Interviewer: The target is a methylated-DNA-[protein]-cysteine S-methyltransferase DNA binding domain-containing protein from Agaricomycetes, and the binder is an 85-residue minibinder.

Target sequence: MDIAEFHAKVYHVVRQIPPQHVTSYGHIAKLIGMPNYSRHVGQALKFLPANVNPPIPWQRIISSSGIISSRGPGTSGADVQRHALEAEGVEVTVTRGGEIRVDLRQYGWFPAVGTVDLGDEDNDQDLGDEDSDQGHVDEGNEAAEA

Starting design: SPDERLERRLERRLRRLERLLARESRFHADYAARLDRGEGPDPGDPGWSAADPAAFKRRMQRKVRLYQRRERTRRRLRRVRRRLQ

Predicted structure:
């Protein structure tokens, strides 16, 4: 799978996480058909475009143990992610060891493989697409490569 | 016909997008290979060999946009071709 395809599929799956729910990096990797690539999911989130609408809900991805990572996606720390989850109504607790935790029994979203749209199929649901055949020109970068 | 003109326009756009994507793939080849080996480099991490982490990030974002445009163009082209059958 090409790296741009991987990133695009990650973003597409993340947009389908329901409000007030969380999932794991590993489960996203599984849904995409790349079950051993959970770290690559984390890397893809560091490249999130800042000005997309609606925003990609990056805050809804946590570890499979229910822990918010201190090196969370697109953030300088776990506190930003915690605040974003609390703002949408997810209860977040701090353990005795200082871990920031979400109860996956209450807030988890773990759909079965093959039940989530990966955005790569041509189907009838795509018929209203008139988006961006804008001539987006990237000429500033051509001199850098040969 | 209008659909035949649209088909040709979409075919030209698709060829341009594929050329641009091939160029970006060369630029990102080292990063992709390191990730596949489990070497998890992150632009901006100490020890990452990228000369300009911000420029690397912008080019990755550009590659993703080009990929998404190509896939949309492929879908539109498939729809037009079905109408022309």
């Amino acid at each position: 799978m090409d790296i741009a395809e991987f990133h695009a599929k990650v973003y597409h799956v993340v947009r389908q996480i329901p409000p007030q729910h969380v999932t794991s990096y590993g489960h996203i990797a599984k849904l995409i058909g790349m079950p051993n690539y959970s770290r690559h999911v984390g890397q893809a989130l560091k490249f999130l475009p800042a000005n997309v609408n609606p925003p990609i809900p990056w805050q809804r991805i946590i570890s499979s143990s229910g822990i918010i990572s201190s090196r969370g996606p697109g953030t300088s720390g776990a506190d930003v992610q915690r605040h974003a989850l609390e703002a949408e109504g997810v209860e977040v607790t701090v353990t005795r060891g200082g871990e920031i935790r979400v109860d996956l029994r209450q807030y988890g979203w773990f759909p079965a493989v093959g039940t989530v749209d990966l955005g790569d199929e041509d189907n009838d649901q795509d018929l209203g697409d008139e988006d961006s055949d804008q001539g987006h020109v990237d000429e500033g970068n051509e001199a850098a490569e040969a | 016909s209008p659909d035949e003109r649209l088909e040709r326009r979409l075919e030209r756009r698709l060829r341009r997008l594929e050329r641009l994507l091939a160029r970006e793939s060369r630029f990102h080849a080292d990063y992709a290979a390191r990730l596949d080996r489990g070497e998890g480099p992150d632009p901006g991490d100490p020890g990452w060999s990228a000369a300009d982490p911000a420029a690397f990030k912008r080019r990755m974002q550009r590659k993703v946009r080009l990929y998404q445009r190509r896939e949309r163009t492929r879908r539109r082209l498939r729809r037009v071709r079905r109408r022309l059958q």

How does this design sit?

Designer: The structures are predictions, and each binding outcome is computed from their interfaces rather than measured. The binder has two helices joined by a loop. In its first helix, Tyr31 and Ala32 cover target Ile3. In its second, Met60, Val64 and Tyr67 lie along the target's N-terminal helix, while Phe56, Lys57 and Gln61 gather around target Phe47. Arginines near the binder's end meet the target's acidic tail.

Interviewer: What does Gln61 to Val do in the binder's second helix?

Designer: It gives a large predicted loss. Glutamine hydrogen-bonds to the backbone of target Phe47 and Leu48. Valine's short, nonpolar side chain cannot, which may be why no reliable pose remains.

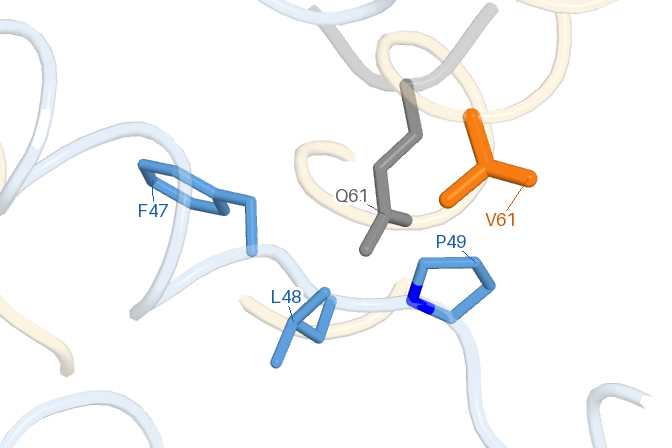
Binder Gln61 to Val, with the old side chain gray, the new one orange, and target Phe47, Leu48 and Pro49 blue. Each close-up shows one of several predicted models, with close polar atoms joined by dashes; a bond that most other predictions lack is treated as absent in the text.

Interviewer: And Gln68 to Glu, further along that helix?

Designer: Predicted binding is essentially unchanged. Packing against target Ala8 fades to a graze, while binder Arg72 gains a salt bridge to target Asp129, perhaps compensating. The starting design remains the baseline, which only a predicted gain replaces.

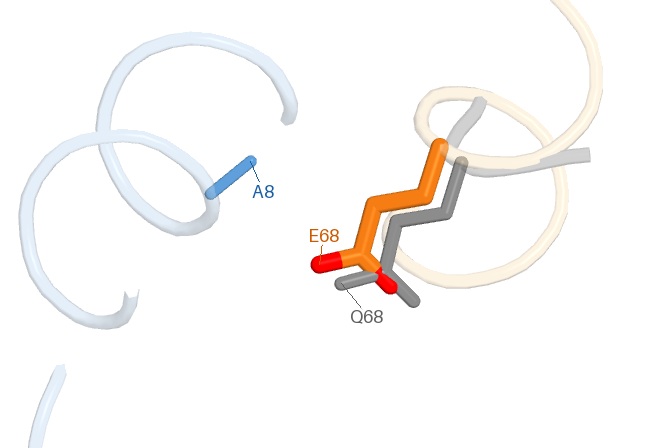
Gln68 to Glu beside target Ala8.

Interviewer: What about Tyr31 to Arg, Gly40 to Ala, Arg75 to Tyr and Arg76 to Gln together?

Designer: Computed binding goes down sharply, and the binder cannot be placed with confidence. In the baseline, Tyr31 rests against target Ile3 and Phe47, and Arg75 against target Asp122, while the other two make little contact. Putting charge on a hydrophobic patch could hurt, but this step isolates no cause.

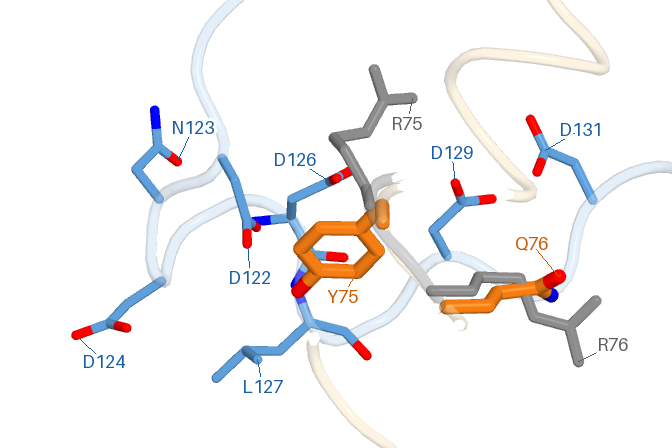
Arg75 to Tyr and Arg76 to Gln, laid onto the earlier pose near target Asp122, Asp124 and Asp126.

Interviewer: How does Arg69 to Leu fare in the second helix?

Designer: Computed binding stays about level. Arginine only brushes target His136, and leucine only brushes target His136 and Val137, so the position appears peripheral. A few contacts change elsewhere, and the baseline stands.

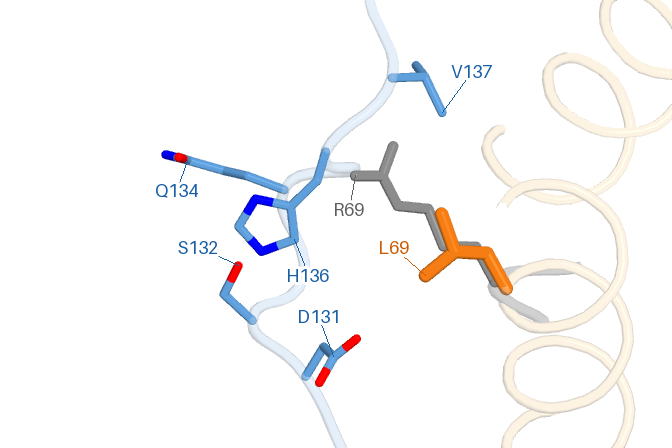
Arg69 to Leu near target His136 and Val137.

Interviewer: And Gln61 to Trp?

Designer: It underperforms heavily in silico. Tryptophan lies against target Tyr11, Leu48, Pro49 and Val52, but the backbone hydrogen bonds disappear and the pose moves. Taken with valine, this suggests that hydrophobic contact cannot replace glutamine's amide here.

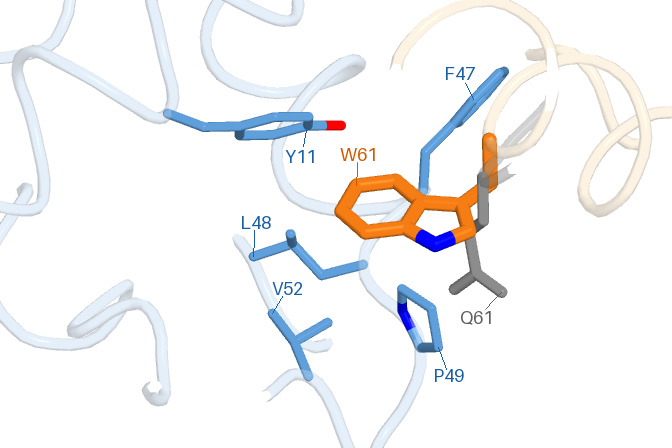
Gln61 to Trp among target Tyr11, Phe47, Leu48, Pro49 and Val52.

Interviewer: What happens with Lys57 to Ile, a turn earlier?

Designer: Predicted binding is greatly reduced, with no dependable pose. Lysine lies on target Phe47 and hydrogen-bonds to the backbone of target Lys46. Doing both probably takes a long chain with a polar tip, which isoleucine lacks.

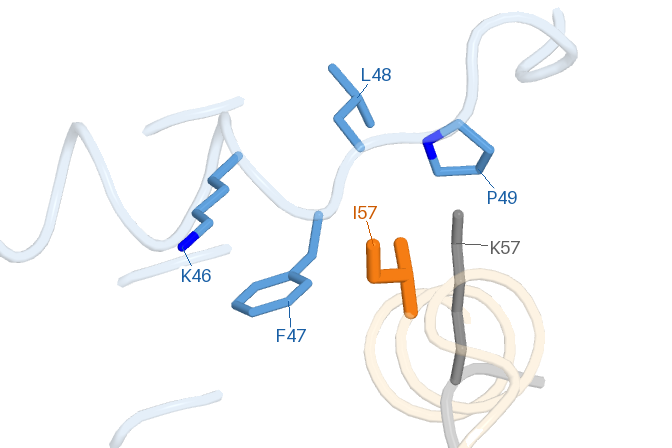
Lys57 to Ile beside target Lys46 and Phe47.

Interviewer: What about Gln68 to Arg?

Designer: The predicted loss is large. Glutamine sits against target Ala8, whereas the variant has no trustworthy placement. Since glutamate is tolerated, arginine's length or positive charge may be responsible, though the contacts do not settle it.

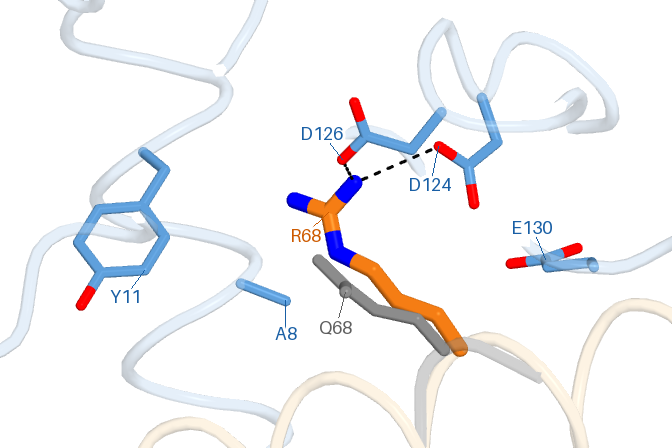
Gln68 to Arg near target Ala8, Tyr11 and Asp124.

Interviewer: And Ala32 to Gln, in the first helix?

Designer: Predicted binding is improved. Alanine simply rests on target Ile3, while glutamine also reaches target Asp2 and hydrogen-bonds to the backbone of target Met1 and Ile3. An amide plausibly suits the exposed backbone at the start of a helix. The pose shifts, and binder Leu35 trades its backbone hydrogen bond with target His40 for one with target Tyr37. This becomes the baseline.

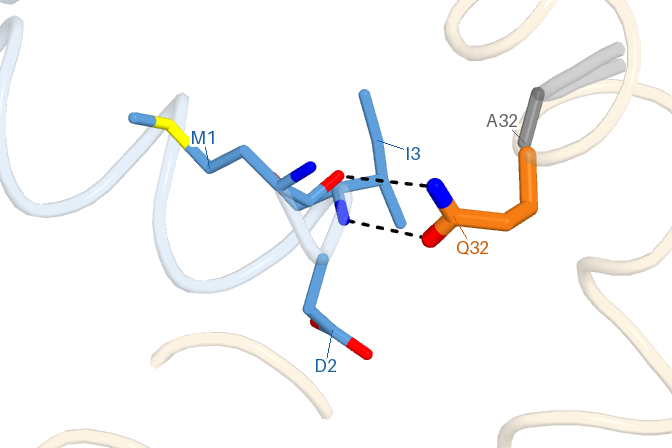
Ala32 to Gln beside target Met1, Asp2 and Ile3.

Interviewer: What comes of Asp36 to Gly, Pro41 to Asp, Tyr67 to Lys and Arg76 to Leu?

Designer: Computed binding falls steeply, and the pose becomes uncertain. Baseline Pro41, in the loop, contacts target Arg39, His40 and Gln43, and Tyr67 covers target Ala4, Glu5 and Ala8. The other two scarcely touch. Losing either ring could matter, but their effects cannot be separated.

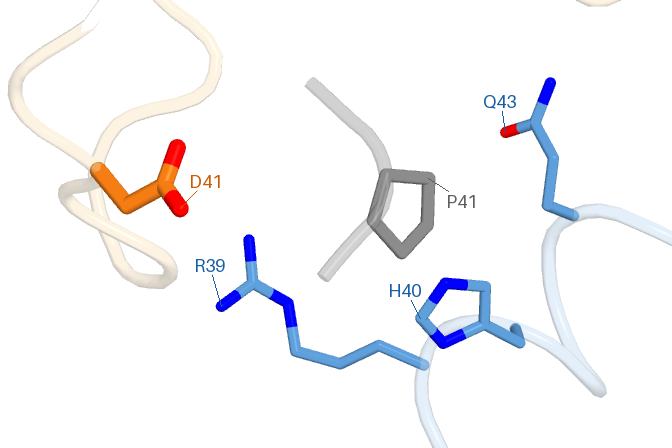
Pro41 to Asp, laid onto the earlier pose near target Arg39, His40 and Gln43.

Interviewer: And Gln32 to Arg, Gly40 to Ser, Arg76 to Tyr and Arg82 to Lys?

Designer: That step is a predicted loss. Arg32 lacks glutamine's hydrogen bonds to the target backbone, and Lys82 does not keep the salt bridge with target Asp122. Ser40 and Tyr76 offer little contact in return. Either missing interaction may contribute.

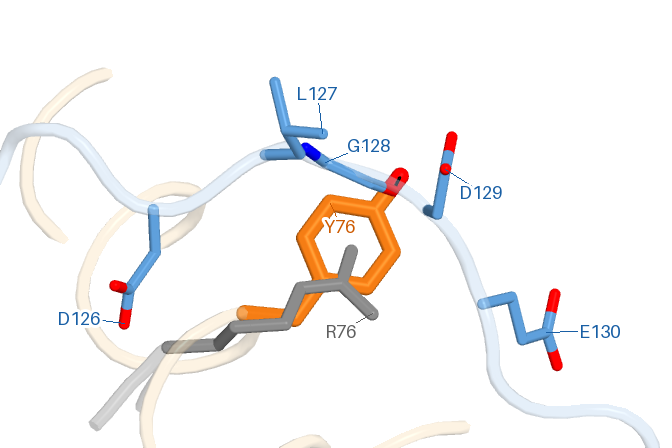
Arg76 to Tyr near target Asp126, Leu127 and Asp129.

Interviewer: How about Gln32 to Ala, Pro41 to Val, Phe56 to Leu and Lys63 to Gln?

Designer: The combination underperforms by a wide margin in silico. In a shifted pose, Ala32 has no steady contact, Val41 and Leu56 only skim target Phe47, and Gln63 lacks lysine's salt bridge to target Asp2. The interface seems to loosen in several places at once.

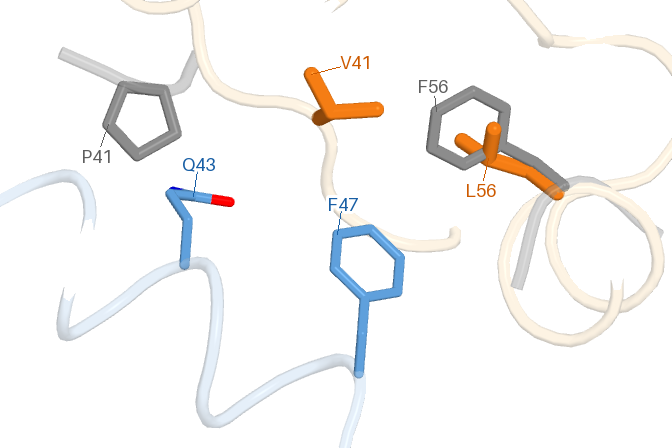
Pro41 to Val and Phe56 to Leu near target Gln43 and Phe47, with the old binder laid onto the new pose.

Interviewer: What about Arg12 to Leu, Gln32 to Phe, Pro41 to Asp and Lys57 to Arg?

Designer: Predicted binding drops a long way, and no convincing pose emerges. Arg12 has no steady target partner, but the other three all sit in the interface. Phenylalanine cannot supply glutamine's side-chain hydrogen bonds, which is one possible cause among several.

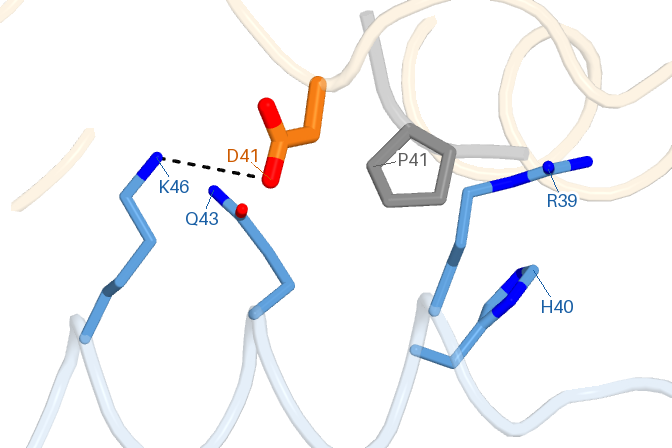
Pro41 to Asp near target Arg39, His40, Gln43 and Lys46.

Interviewer: And Tyr31 to Arg alone?

Designer: Computed binding goes down. Tyrosine covers target Ile3, while arginine finds no lasting partner. The pose moves and neighbouring Gln32 loses its hydrogen bonds to the target backbone. New salt bridges to the target's tail apparently do not make up for this, so the ring may help seat the first helix.

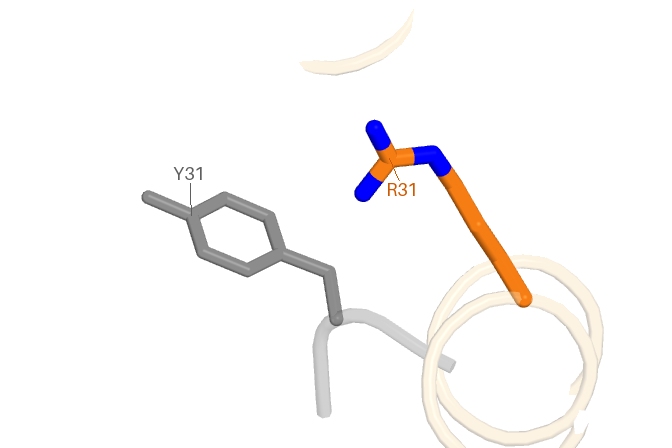
Tyr31 to Arg, with the old binder laid onto the new pose and no target residue close enough to draw.

Interviewer: What does Lys63 to Trp do in the second helix?

Designer: It brings a large predicted loss. Lysine pairs with target Asp2 and lies against target Ile3 and Ala4. Tryptophan removes the charge and adds bulk, either of which might explain why the pose is no longer reliable.

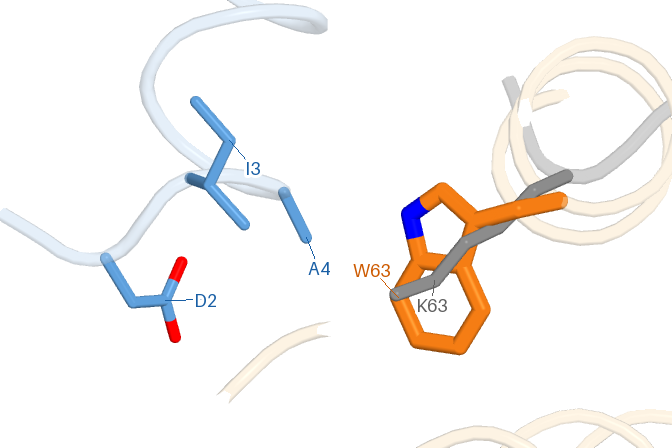
Lys63 to Trp beside target Asp2, Ile3 and Ala4.

Interviewer: And Leu35 to Pro, Gly40 to Asp, Met60 to Leu and Lys63 to Tyr?

Designer: Predicted binding is much reduced. Leu35 touches target Ile3, Tyr37 and His40, but proline keeps only target Tyr37 and may distort the first helix. Tyr63 replaces the salt bridge to target Asp2 with a hydrogen bond, Leu60 retains methionine's partners, and Asp40 has no steady contact. The pose shifts, and no single change can be blamed.

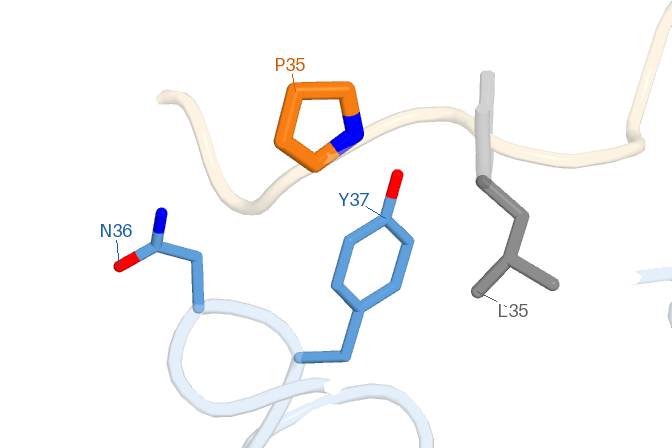
Leu35 to Pro near target Asn36 and Tyr37, with the old binder laid onto the new pose.

Interviewer: How does Gly47 to Leu fare in the loop?

Designer: It performs about the same in silico. Neither residue holds a contact with the target. Binder Tyr31 gains a hydrogen bond to target His7, but the change is not carried forward.

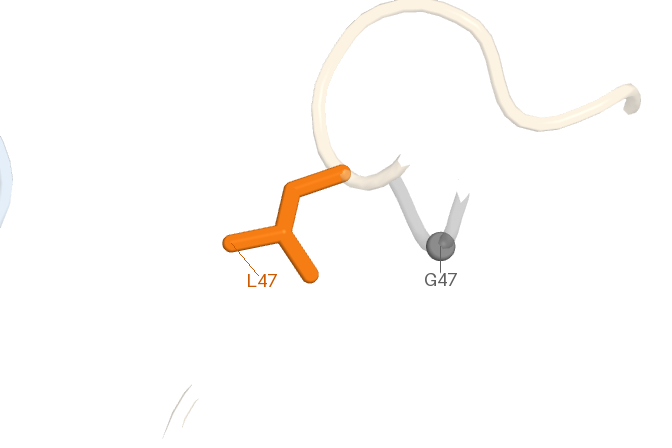
Gly47 to Leu, with no target residue near enough to draw.

Interviewer: And Arg76 to Asn, in the second helix?

Designer: Computed binding goes far down. Arginine only grazes target Asp126, and asparagine settles against target Leu127. The pose shifts, and the distant Tyr31, Gln32 and Leu35 lose interactions. The local contacts do not explain so large an effect.

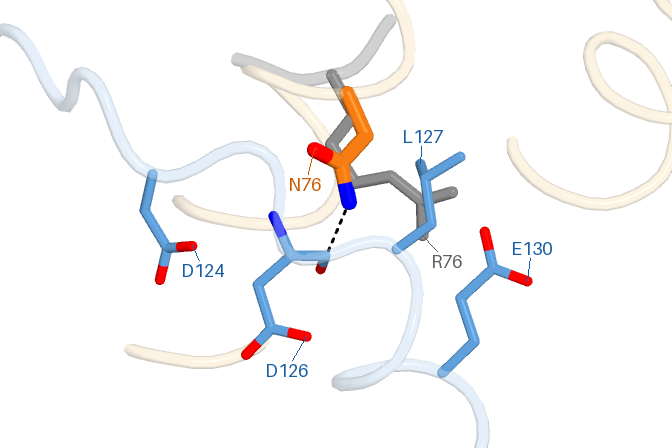
Arg76 to Asn near target Asp124, Asp126, Leu127 and Glu130.

Interviewer: What about Lys57 to Tyr, Gln61 to Trp, Val64 to Ile and Arg76 to His?

Designer: The result is a large predicted loss. Trp61 again forfeits the backbone hydrogen bonds, and Ile64 keeps target Ala4 and His7 but loses target Ala8 and Tyr11. Tyr57 stays on target Phe47 in the shifted pose, and His76 makes little contact. Trp61 is a likely contributor, given its effect alone.

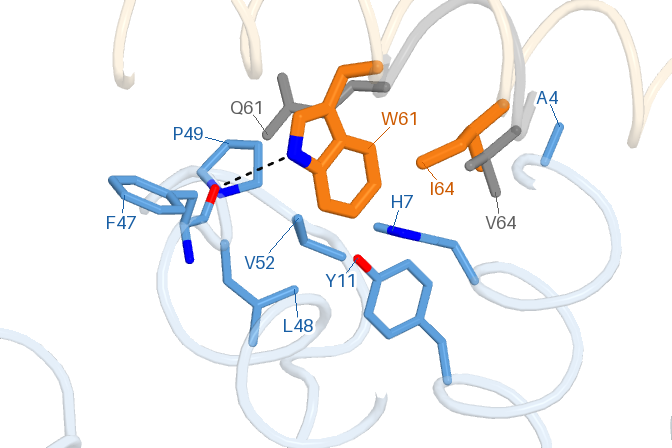
Gln61 to Trp and Val64 to Ile near target Ala4, His7, Tyr11 and Leu48.

Interviewer: And Leu35 to Phe, Arg37 to Pro, Gly47 to Leu and Gln68 to Glu?

Designer: This step outperforms the baseline in silico. Phe35 keeps leucine's partners and adds target Met1, Phe6 and Met34, a hydrophobic group that plausibly suits an aromatic ring. Leu47 now meets target Phe47, Glu68 rests on target Ala8, and Pro37 only brushes target Tyr37. Binder Tyr31 also gains contacts with target His7, Gln43 and Phe47. Leu47 and Glu68 each make little difference alone in earlier steps, but neither Phe35 nor Pro37 is isolated, so the credit belongs to the set. All four are kept.

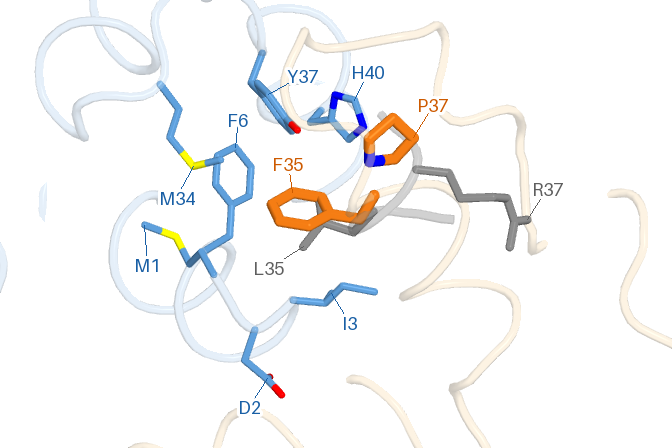
Leu35 to Phe and Arg37 to Pro near target Met1, Ile3, Phe6, Met34, Tyr37 and His40.

Interviewer: Which design is best overall?

Designer: The one carrying Ala32 to Gln, Leu35 to Phe, Arg37 to Pro, Gly47 to Leu and Gln68 to Glu. It shows a large predicted gain over the start, with a confidently modelled interface.

Final design: SPDERLERRLERRLRRLERLLARESRFHADYQARFDPGEGPDPGDPLWSAADPAAFKRRMQRKVRLYERRERTRRRLRRVRRRLQ

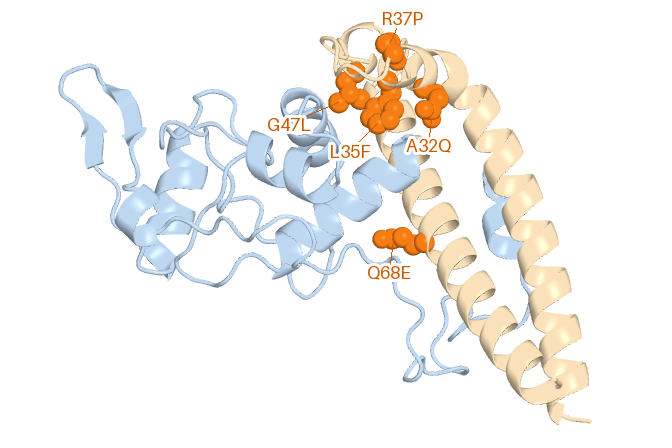
The whole final complex, with the target pale blue, the binder pale orange and side chains that differ from the start as orange spheres.

Interviewer: What does this target want from a binder?

Designer: The predictions favor hydrophobic cover over target Ile3 and Phe47, bordered by polar side chains that reach the target's backbone. In the binder's first helix, that means tyrosine at 31, a glutamine amide at 32 and, as part of a combination, phenylalanine at 35.

In the second helix, they favor Lys57 and Gln61 for bonding to the backbone of target Lys46 through Leu48, and Lys63 opposite target Asp2. Phe56, Met60, Val64 and Tyr67 supply the nonpolar packing, although none is changed alone. Arg78, Arg79 and Arg82 pair with the target's acidic tail.

The changes to avoid are those that swap the polar residues at binder positions 57, 61 or 63 for hydrophobic ones, put arginine at 31 or 68, or put asparagine at 76. Binder positions 47 and 69 tolerate leucine, but sparse contact alone does not guarantee that a residue can change without a predicted loss.